Tuning a nanobody against a bacterial deaminase-reductase domain

An arginine sits on a strand of this target, offering a positive charge beside a tyrosine ring and a neighbouring helix. The target is a bifunctional deaminase-reductase C-terminal domain-containing protein from Actinomycetota, and the binder is a 112-residue nanobody. Every structure here is predicted, and every verdict on binding is computed from those structures rather than measured.

The target sequence: MLLMKQGPEVKTMANILLARNLATSLGGSSRALSPKSDRIRFHQIRTLAKAILIGGQSYRNEPYSKLSLPLYISSRTLNEGAVGNKFIFNQDPAWLINRALLEQGYPVLIEGGVNFISSLIAESLIDRLYITRVNQDGDGHLFDESNLHKNYERQSIEIIDGVSFESWGVKLKSSD

The starting nanobody: EVQLVESGGGLVQAGGSLRLSCVASGIDVGKSLMAWYRQPPGNERDWVATILEGITAYADSVKGRFTVSRDNAKNTLYLQMNSLEPEDTATYYCWDVLRDIWGQGTLVTVSS

Predicted complex (target, then binder):
């Protein structure tokens, strides 16, 4: 039986919420910015992933204790090791992607923080980027969109109750 | 207004196959985060499958037997169910995740 090929292979995904001022958090948490529709989408996107990848700051600040998926943490300050399905490495984000893909298969989902995702965008290492844009300001670290526009193109947008839900893919190389 | 209408359910013997359809109006199925859930008699809804932009995932209990697909021209989401087991007996629902809209459901009964 001939297997039908489904669209382009996606190995890495990321899910980001951006405030109007490009902050990724309010009061130390992205949850304060996240409407119900984004939280439902956020959790449903997790069903597509074989593993979740985060930075050390996100591990300290967000409730990952109940996550059933394998969790890969890149941190320069946490002790390396494994507890259950949580794996801490003193390695950079690109290394962490390769390790998770090798051990768990694809796709893997990068959930933050902002520095972790920004470094991967700069290197075009995220195949699909899902961005929620809310019409509210945050007070946390600002996301710099310059590498997003340089390396990625928006492939779709849906607007629901003033919230934008965007899908971005890696930009096809221009000949000029 | 968004509406989702499931069809294709029915009575089938164990080992058989069915294809469920979810016809959508008011949304573009090809751009939407969609899922299939099922509710066995007397139980809560269980996740079956998710699709977003060609990326699919399946519950362990259905992997290798069920396939999600879509026909963008007909704005329809499909669930192909093969090698059906009595434990697959349930009402099957499609779900537009962002809009939190469910179809009415279609009953699948798998006899032993």
């Amino acid at each position: 039986m001939l297997l039908m090929k489904q669209g382009p292979e996606v190995k890495t995904m990321a899910n980001i919420l951006l405030a109007r001022n490009l902050a990724t958090s309010l009061g130390g948490s992205s949850r304060a910015l996240s409407p119900k529709s984004d939280r439902i989408r956020f959790h449903q996107i997790r069903t597509l992933a074989k593993a979740i990848l985060i930075g050390g700051q996100s591990y300290r600040n967000e409730p990952y204790s109940k996550l059933s998926l394998p969790l890969y943490i890149s941190s320069r300050t946490l002790n390396e090791g494994a507890v259950g399905n949580k794996f801490i490495f003193n390695q950079d984000p690109a290394w962490l992607i390769n390790r998770a893909l090798l051990e768990q298969g694809y796709p893997v989902l990068i959930e933050g923080g902002v520095n972790f995702i920004s470094s991967l965008i700069a290197e075009s290492l995220i195949d699909r980027l899902y961005i929620t844009r809310v019409n509210q300001d945050g007070d946390g670290h600002l996301f710099d969109e310059s590498n997003l526009h340089k390396n990625y193109e928006r492939q779709s947008i849906e607007i629901i109750d003033g919230v934008s839900f965007e899908s971005w893919g890696v930009k096809l190389k221009s000949s000029d | 207004e968004v509406q989702l209408v499931e069809s294709g359910g029915g009575l089938v013997q164990a080992g058989g196959s069915l294809r469920l359809s979810c016809v959508a109006s008011g949304i573009d199925v090809g751009k939407s985060l969609m899922a299939w859930y099922r509710q066995p008699p007397g139980n809560e809804r269980d996740w079956v499958a998710t699709i977003l932009e060609g990326i699919t995932a399946y519950a362990d209990s259905v992997k290798g037997r069920f396939t999600v697909s879509r026909d963008n021209a007909k704005n329809t989401l499909y669930l192909q169910m093969n090698s059906l087991e009595p434990e697959d007996t349930a009402t099957y629902y499609c779900w537009d995740v962002l809009r939190d809209i469910w179809g009415q459901g279609t009953l699948v009964t798998v006899s032993s």

Numbering runs sequentially along each chain, with no antibody scheme. The arginine is the target's R128, the tyrosine is Y130, and the helix carries I40, R41, Q44, I45, T47 and L48. Each change is made to the nanobody, and each mutant is compared with the reference, the best design so far.

Relative to the starting reference, V97->H + L98->V makes the predicted interaction far weaker. In CDR3, V97 rests against the target's I40 and Q44, while L98 reaches its R41, I160 and F165. The mutant has no reliable placement on the target. Histidine is bulkier and more polar than valine, and valine is shorter than leucine, so either could spoil the fit.

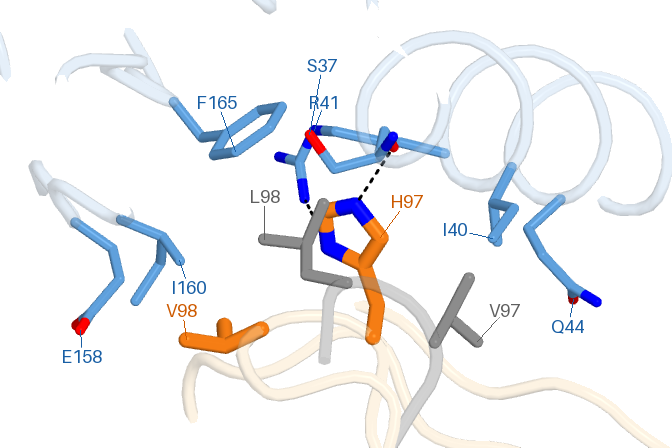
V97->H + L98->V near the target's I40, R41, Q44, I160 and F165, with old side chains gray, new ones orange and target residues blue. Only one of the repeated predictions is pictured each time, with dashes for its possible hydrogen bonds; some don't hold up in repeat predictions, and the text doesn't count them.

With T56->G + D100->I, modelled binding stays about where it was. Position 56 only grazes the target's L48 either way. Isoleucine at 100 swaps a faint contact with the target's K36 for a hydrophobic one with I40. Elsewhere the binder's A57 gains the target's T47 and its I55 loses M13, so the exchanges may simply cancel.

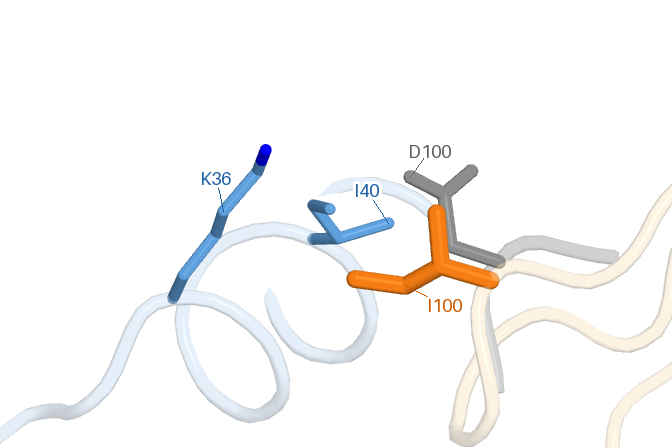
D100->I beside the target's K36 and I40.

Next to the reference, the L33->E mutant is predicted to bind worse. The CDR1 leucine lies against the target's R41 and Q44, whereas glutamate hardly reaches them, and the binder's L52 and I55 lose hydrophobic contacts too. An acid looks like a natural partner for arginine, but arginine also has a long hydrocarbon stem, and covering that seems to matter more here.

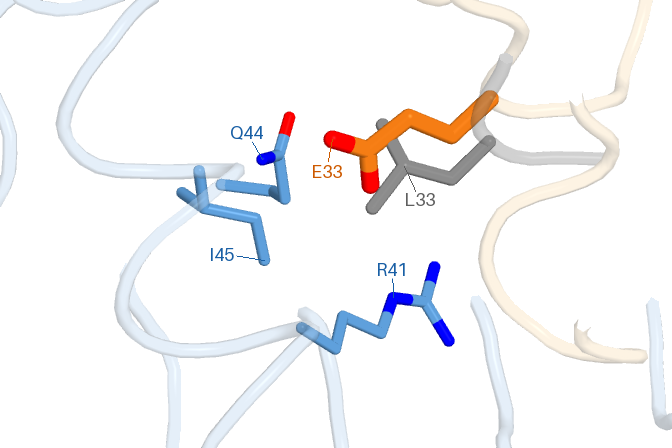
L33->E beside the target's R41, Q44 and I45.

L33->W + R99->F makes the computed interaction much weaker, with no dependable bound structure. Tryptophan may be too large for the leucine's place against the target's R41 and Q44. Phenylalanine, meanwhile, cannot reproduce the salt bridge from R99 to the target's E158. The two effects can't be separated.

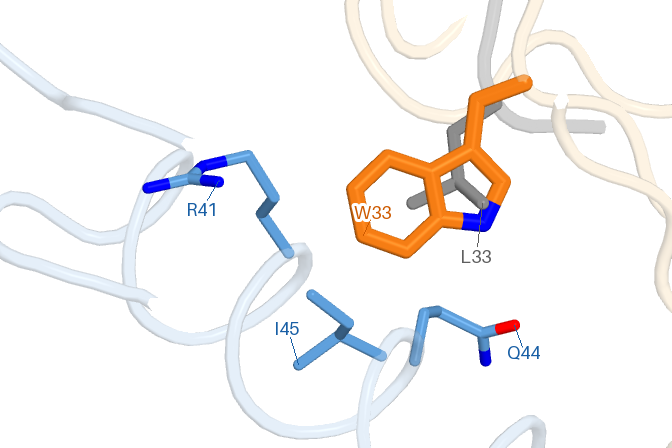
L33->W beside the target's R41, Q44 and I45.

When it comes to I55->Y, predicted binding holds roughly level. The tyrosine keeps this CDR2 position's contacts with the target's V10, M13 and L48, extends to Y106 and P107, and hydrogen bonds to the backbone of V10. However, the binder's T50 and E53 lose their hydrogen bonds to the target's T47 and S167, respectively. There is room for a ring, apparently at a price elsewhere.

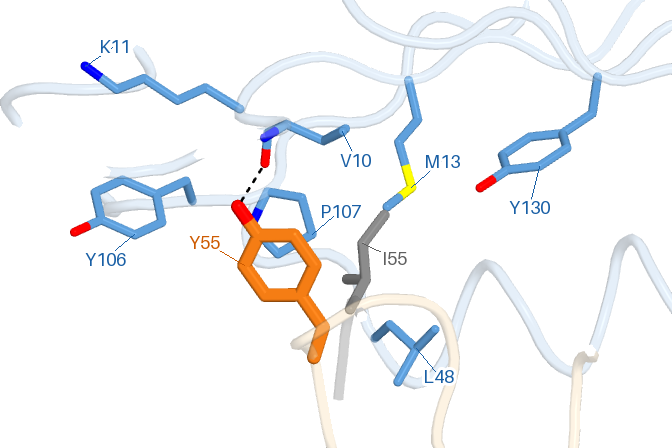
I55->Y among the target's V10, M13, L48, Y106 and P107.

The E53->R mutant is expected to bind far worse than the reference. E53, in CDR2, forms a salt bridge with the target's R128 and hydrogen bonds with its Y130 and S167. With arginine there, the nanobody finds no convincing position. The likely reason is that a positive charge now faces another, in a spot arranged to receive a carboxylate.

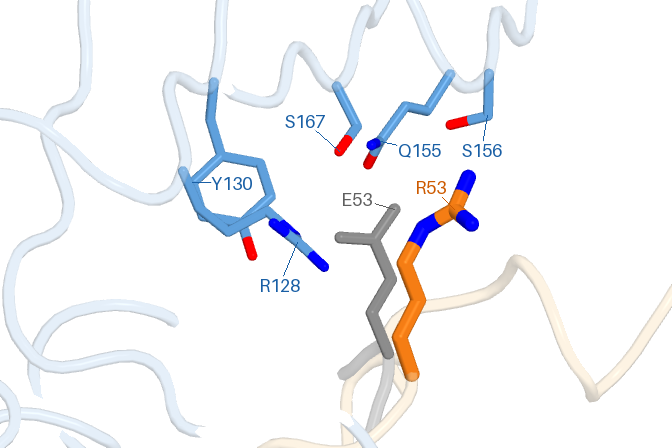
E53->R, laid onto the earlier design's pose, near the target's R128, Y130 and S167.

Relative to the reference, W95->N weakens the predicted interaction. The CDR3 tryptophan covers the target's I40 and Q44, while the small, polar asparagine makes no lasting contact. The binder's V97 also loses the target's Q44, and its T50 loses the hydrogen bond to T47. The broad ring probably both covers the helix and steadies its neighbours.

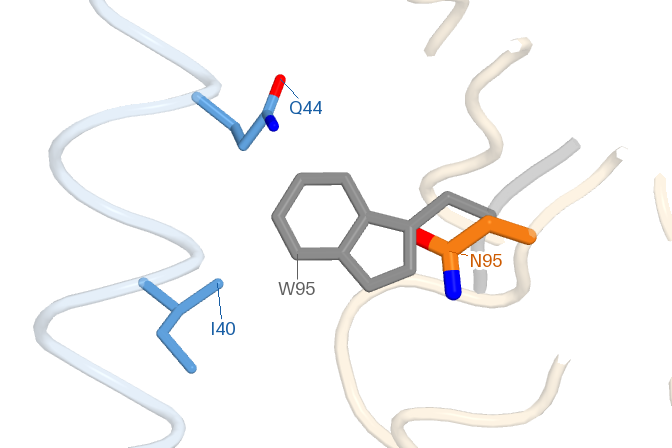
W95->N beside the target's I40 and Q44.

With L52->I + R99->L, modelled binding gets worse. L52 spans the target's I45, L48 and Y130, but isoleucine, which branches closer to the backbone, keeps only Y130. Leucine at 99 still touches the target's I160 but gives up the salt bridge to E158. The binder's E53 also loses its hydrogen bond to the target's Y130. Either change could be responsible.

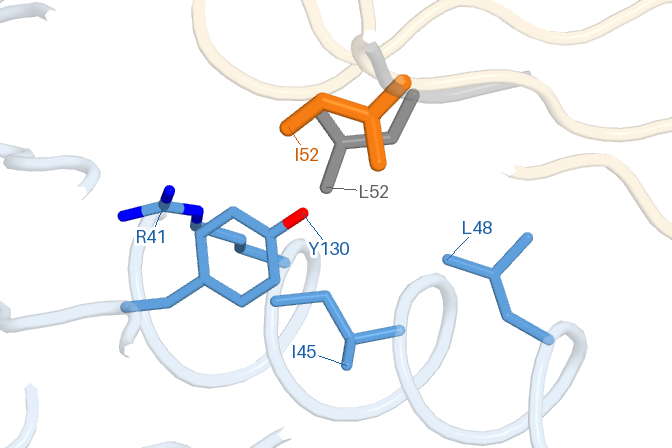
L52->I near the target's I45, L48 and Y130.

The L33->F + T56->S mutant is predicted to bind far better, and it becomes the reference. Phenylalanine retains the target's R41 and Q44 and adds I45, while serine skims L48 just as threonine does. The binder's E53 now leans on the target's Y130, and its D100 gains a salt bridge with K36 and contact with I40. A flat ring filling space along the helix is a plausible explanation, though the two changes arrive together.

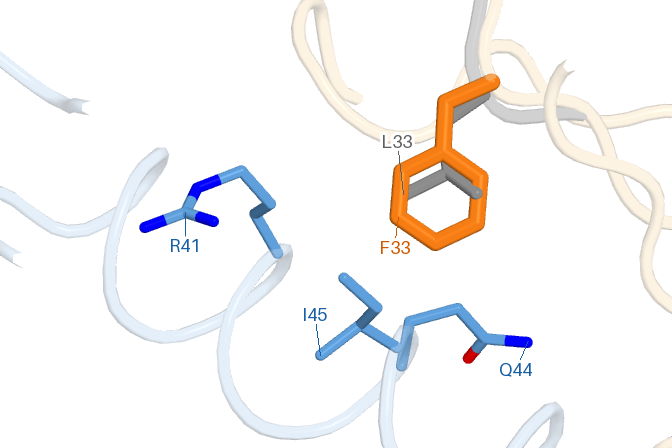
L33->F beside the target's R41, Q44 and I45.

A57->G makes the computed interaction stronger and is carried forward. Alanine sits against the target's L48, whereas glycine only brushes T47 and L48, and the binder's I55 gains contact with the target's P107. The contacts at 57 don't explain the gain. Removing the methyl group may let CDR2 settle more comfortably.

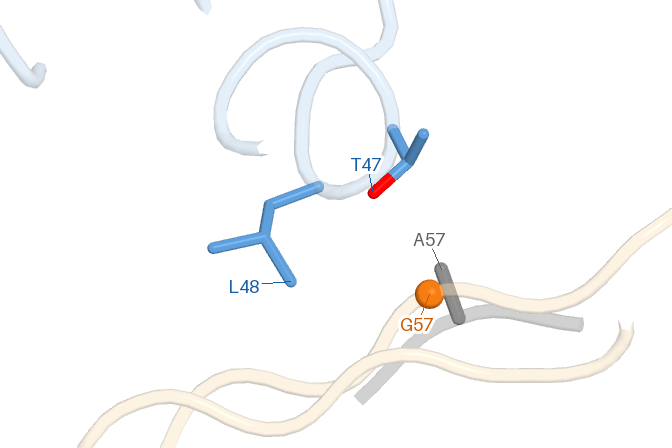
A57->G beside the target's T47 and L48.

For E53->R + L98->G, predicted binding gets much worse, and no trustworthy complex emerges. Arginine again puts a like charge opposite the target's R128, while glycine removes the side chain that reaches its R41, I160 and F165. Since E53->R is very damaging alone, this says little about position 98.

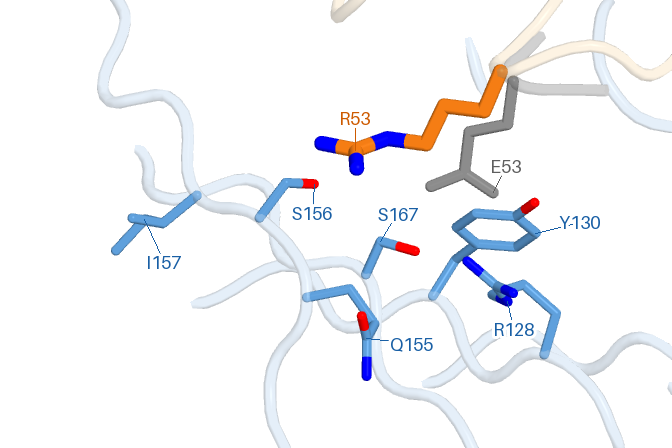
E53->R, laid onto the earlier design's pose, facing the target's R128, Y130 and S167.

Next to the reference, the G54->E + S56->T mutant is expected to bind better, and it takes over. G54 has no stable contact, but glutamate joins E53 in forming a salt bridge with the target's R128. Position 56 returns to threonine, still just grazing the target's L48. The binder's L52 picks up the target's I45, while its I55 lets go of P107. The new charge pair is the likelier cause, although it isn't tested alone.

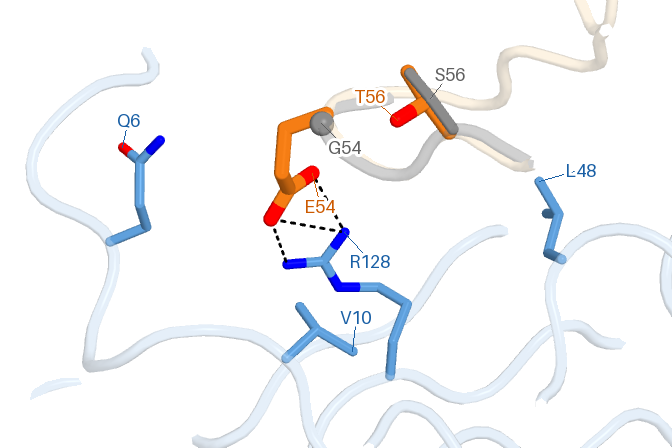
G54->E + S56->T, with the target's R128 and L48.

E53->Y + V97->W leaves the predicted interaction far weaker, with the nanobody's placement uncertain. Tyrosine lacks the charge that pairs E53 with the target's R128, and tryptophan puts a large ring where valine meets its Q44. The acid remaining at 54 isn't enough to rescue this combination.

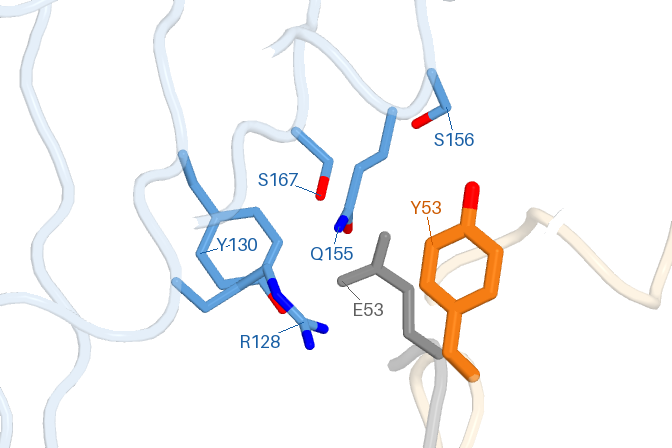
E53->Y, laid onto the earlier design's pose, near the target's R128, Y130 and S167.

When it comes to F33->E, modelled binding gets far worse. This time glutamate does form a salt bridge with the target's R41, and the binder's S32 gains a hydrogen bond to E158. But the ring's contact with the target's R41, Q44 and I45 is gone, and the binder's L52 loses I45 as well. The new polar contacts seem a poor exchange for that hydrophobic cover.

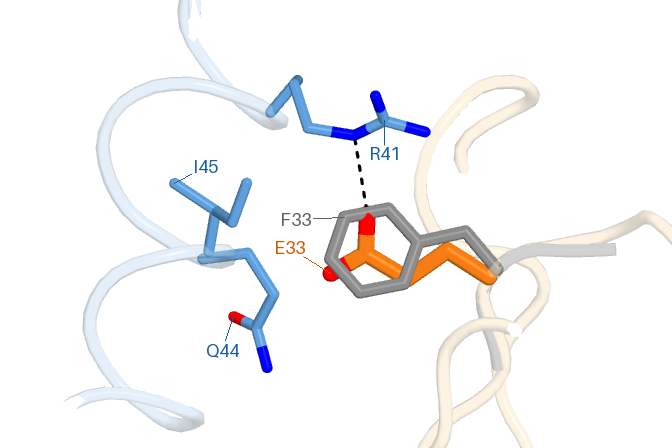
F33->E beside the target's R41, Q44 and I45.

The F33->L + E54->D mutant is predicted to bind worse than the reference. Leucine keeps the target's R41 and Q44 but loses I45, and the shorter aspartate still pairs with R128. Farther away, the binder's D100 loses the target's K36 and I40. The decline could come from the smaller side chain at 33, the shorter acid, or both.

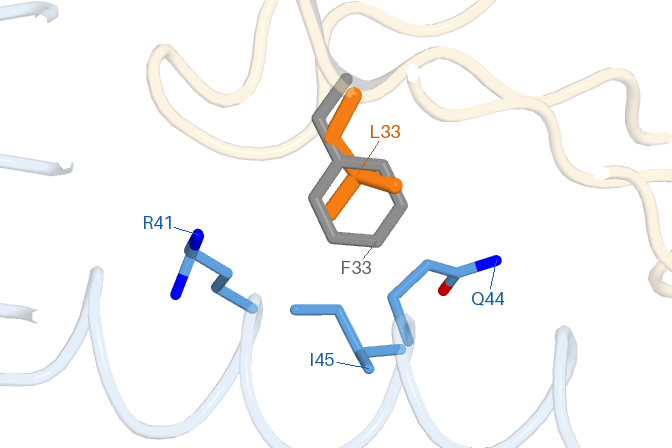
F33->L beside the target's R41, Q44 and I45.

F33->L + L98->I makes the computed interaction neither clearly stronger nor weaker, so the reference stays. Leucine at 33 again loses the target's I45, while isoleucine at 98 preserves the contacts with R41, I160 and F165. This tempers the case for phenylalanine: either leucine is nearly as good in this background, or isoleucine makes up the difference.

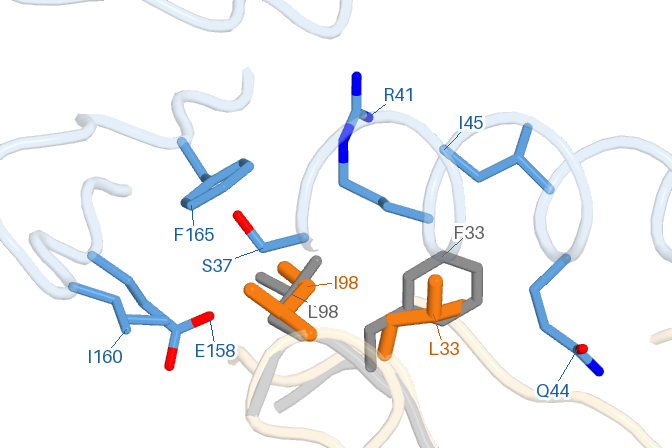
F33->L + L98->I near the target's R41, Q44, I45, I160 and F165.

With F33->L + V97->Y, predicted binding gets far worse, and the complex can't be placed reliably. Since F33->L is tolerated in the previous mutant, suspicion falls on tyrosine crowding the spot where valine meets the target's Q44. Histidine and tryptophan at 97 accompany similar collapses, though always with another change.

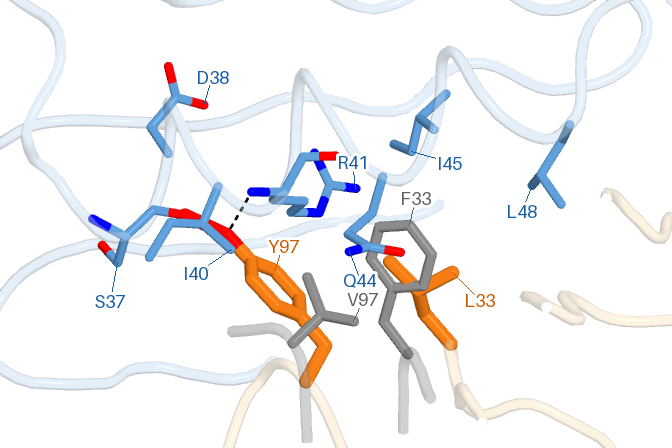
F33->L + V97->Y near the target's I40, R41, Q44 and I45.

Next to the reference, the G57->I mutant is expected to bind much worse, with no well-defined binding position. Glycine lightly touches the target's T47 and L48, and a branched side chain probably doesn't fit there. That agrees with glycine also outperforming alanine.

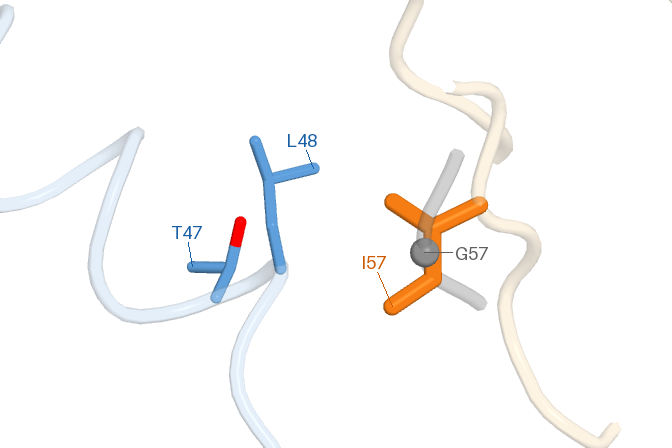
G57->I beside the target's T47 and L48.

The best design overall is the reference reached with G54->E + S56->T, which differs from the start by L33->F + G54->E + A57->G. It has a confidently modelled interface and is predicted to bind far better than the starting nanobody.

Its sequence: EVQLVESGGGLVQAGGSLRLSCVASGIDVGKSFMAWYRQPPGNERDWVATILEEITGYADSVKGRFTVSRDNAKNTLYLQMNSLEPEDTATYYCWDVLRDIWGQGTLVTVSS

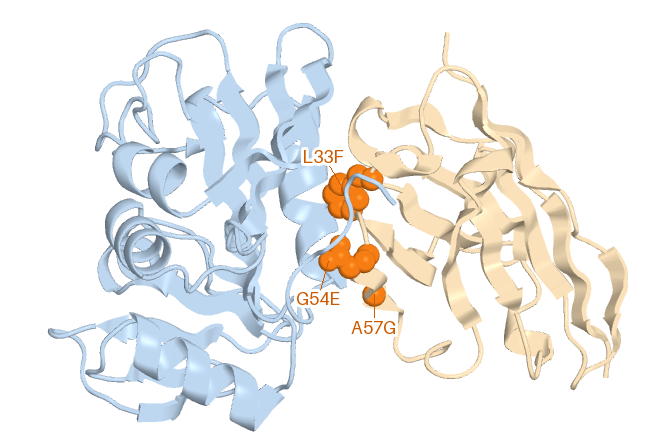
The whole final complex, with the target pale blue, the binder pale orange and side chains that differ from the start as orange spheres.

Against this target, the predictions favor acids facing R128 and hydrophobic cover along the helix. On the binder, that means glutamate at 53, which also hydrogen bonds to the target's Y130 and S167, and preferably another at 54. Binder position 33 suits phenylalanine, or in some settings leucine, against the target's R41 and Q44, and tryptophan at 95 covers the target's I40 and Q44. The binder's L52 spans the target's I45, L48 and Y130, with isoleucine or tyrosine at 55 reaching V10 and M13.

The favored designs also keep a small valine at 97, leucine or isoleucine at 98 for the target's I160 and F165, and arginine at 99 for its E158, though these positions are only varied in pairs. The binder's Y37 and T50 supply hydrogen bonds to the target's Q44, while positions 56 and 100 appear more forgiving. The predictions argue against a positive charge at binder position 53, an acid at 33, a small polar residue at 95 and, less certainly, a ring at 97. At 57, they favor no side chain at all.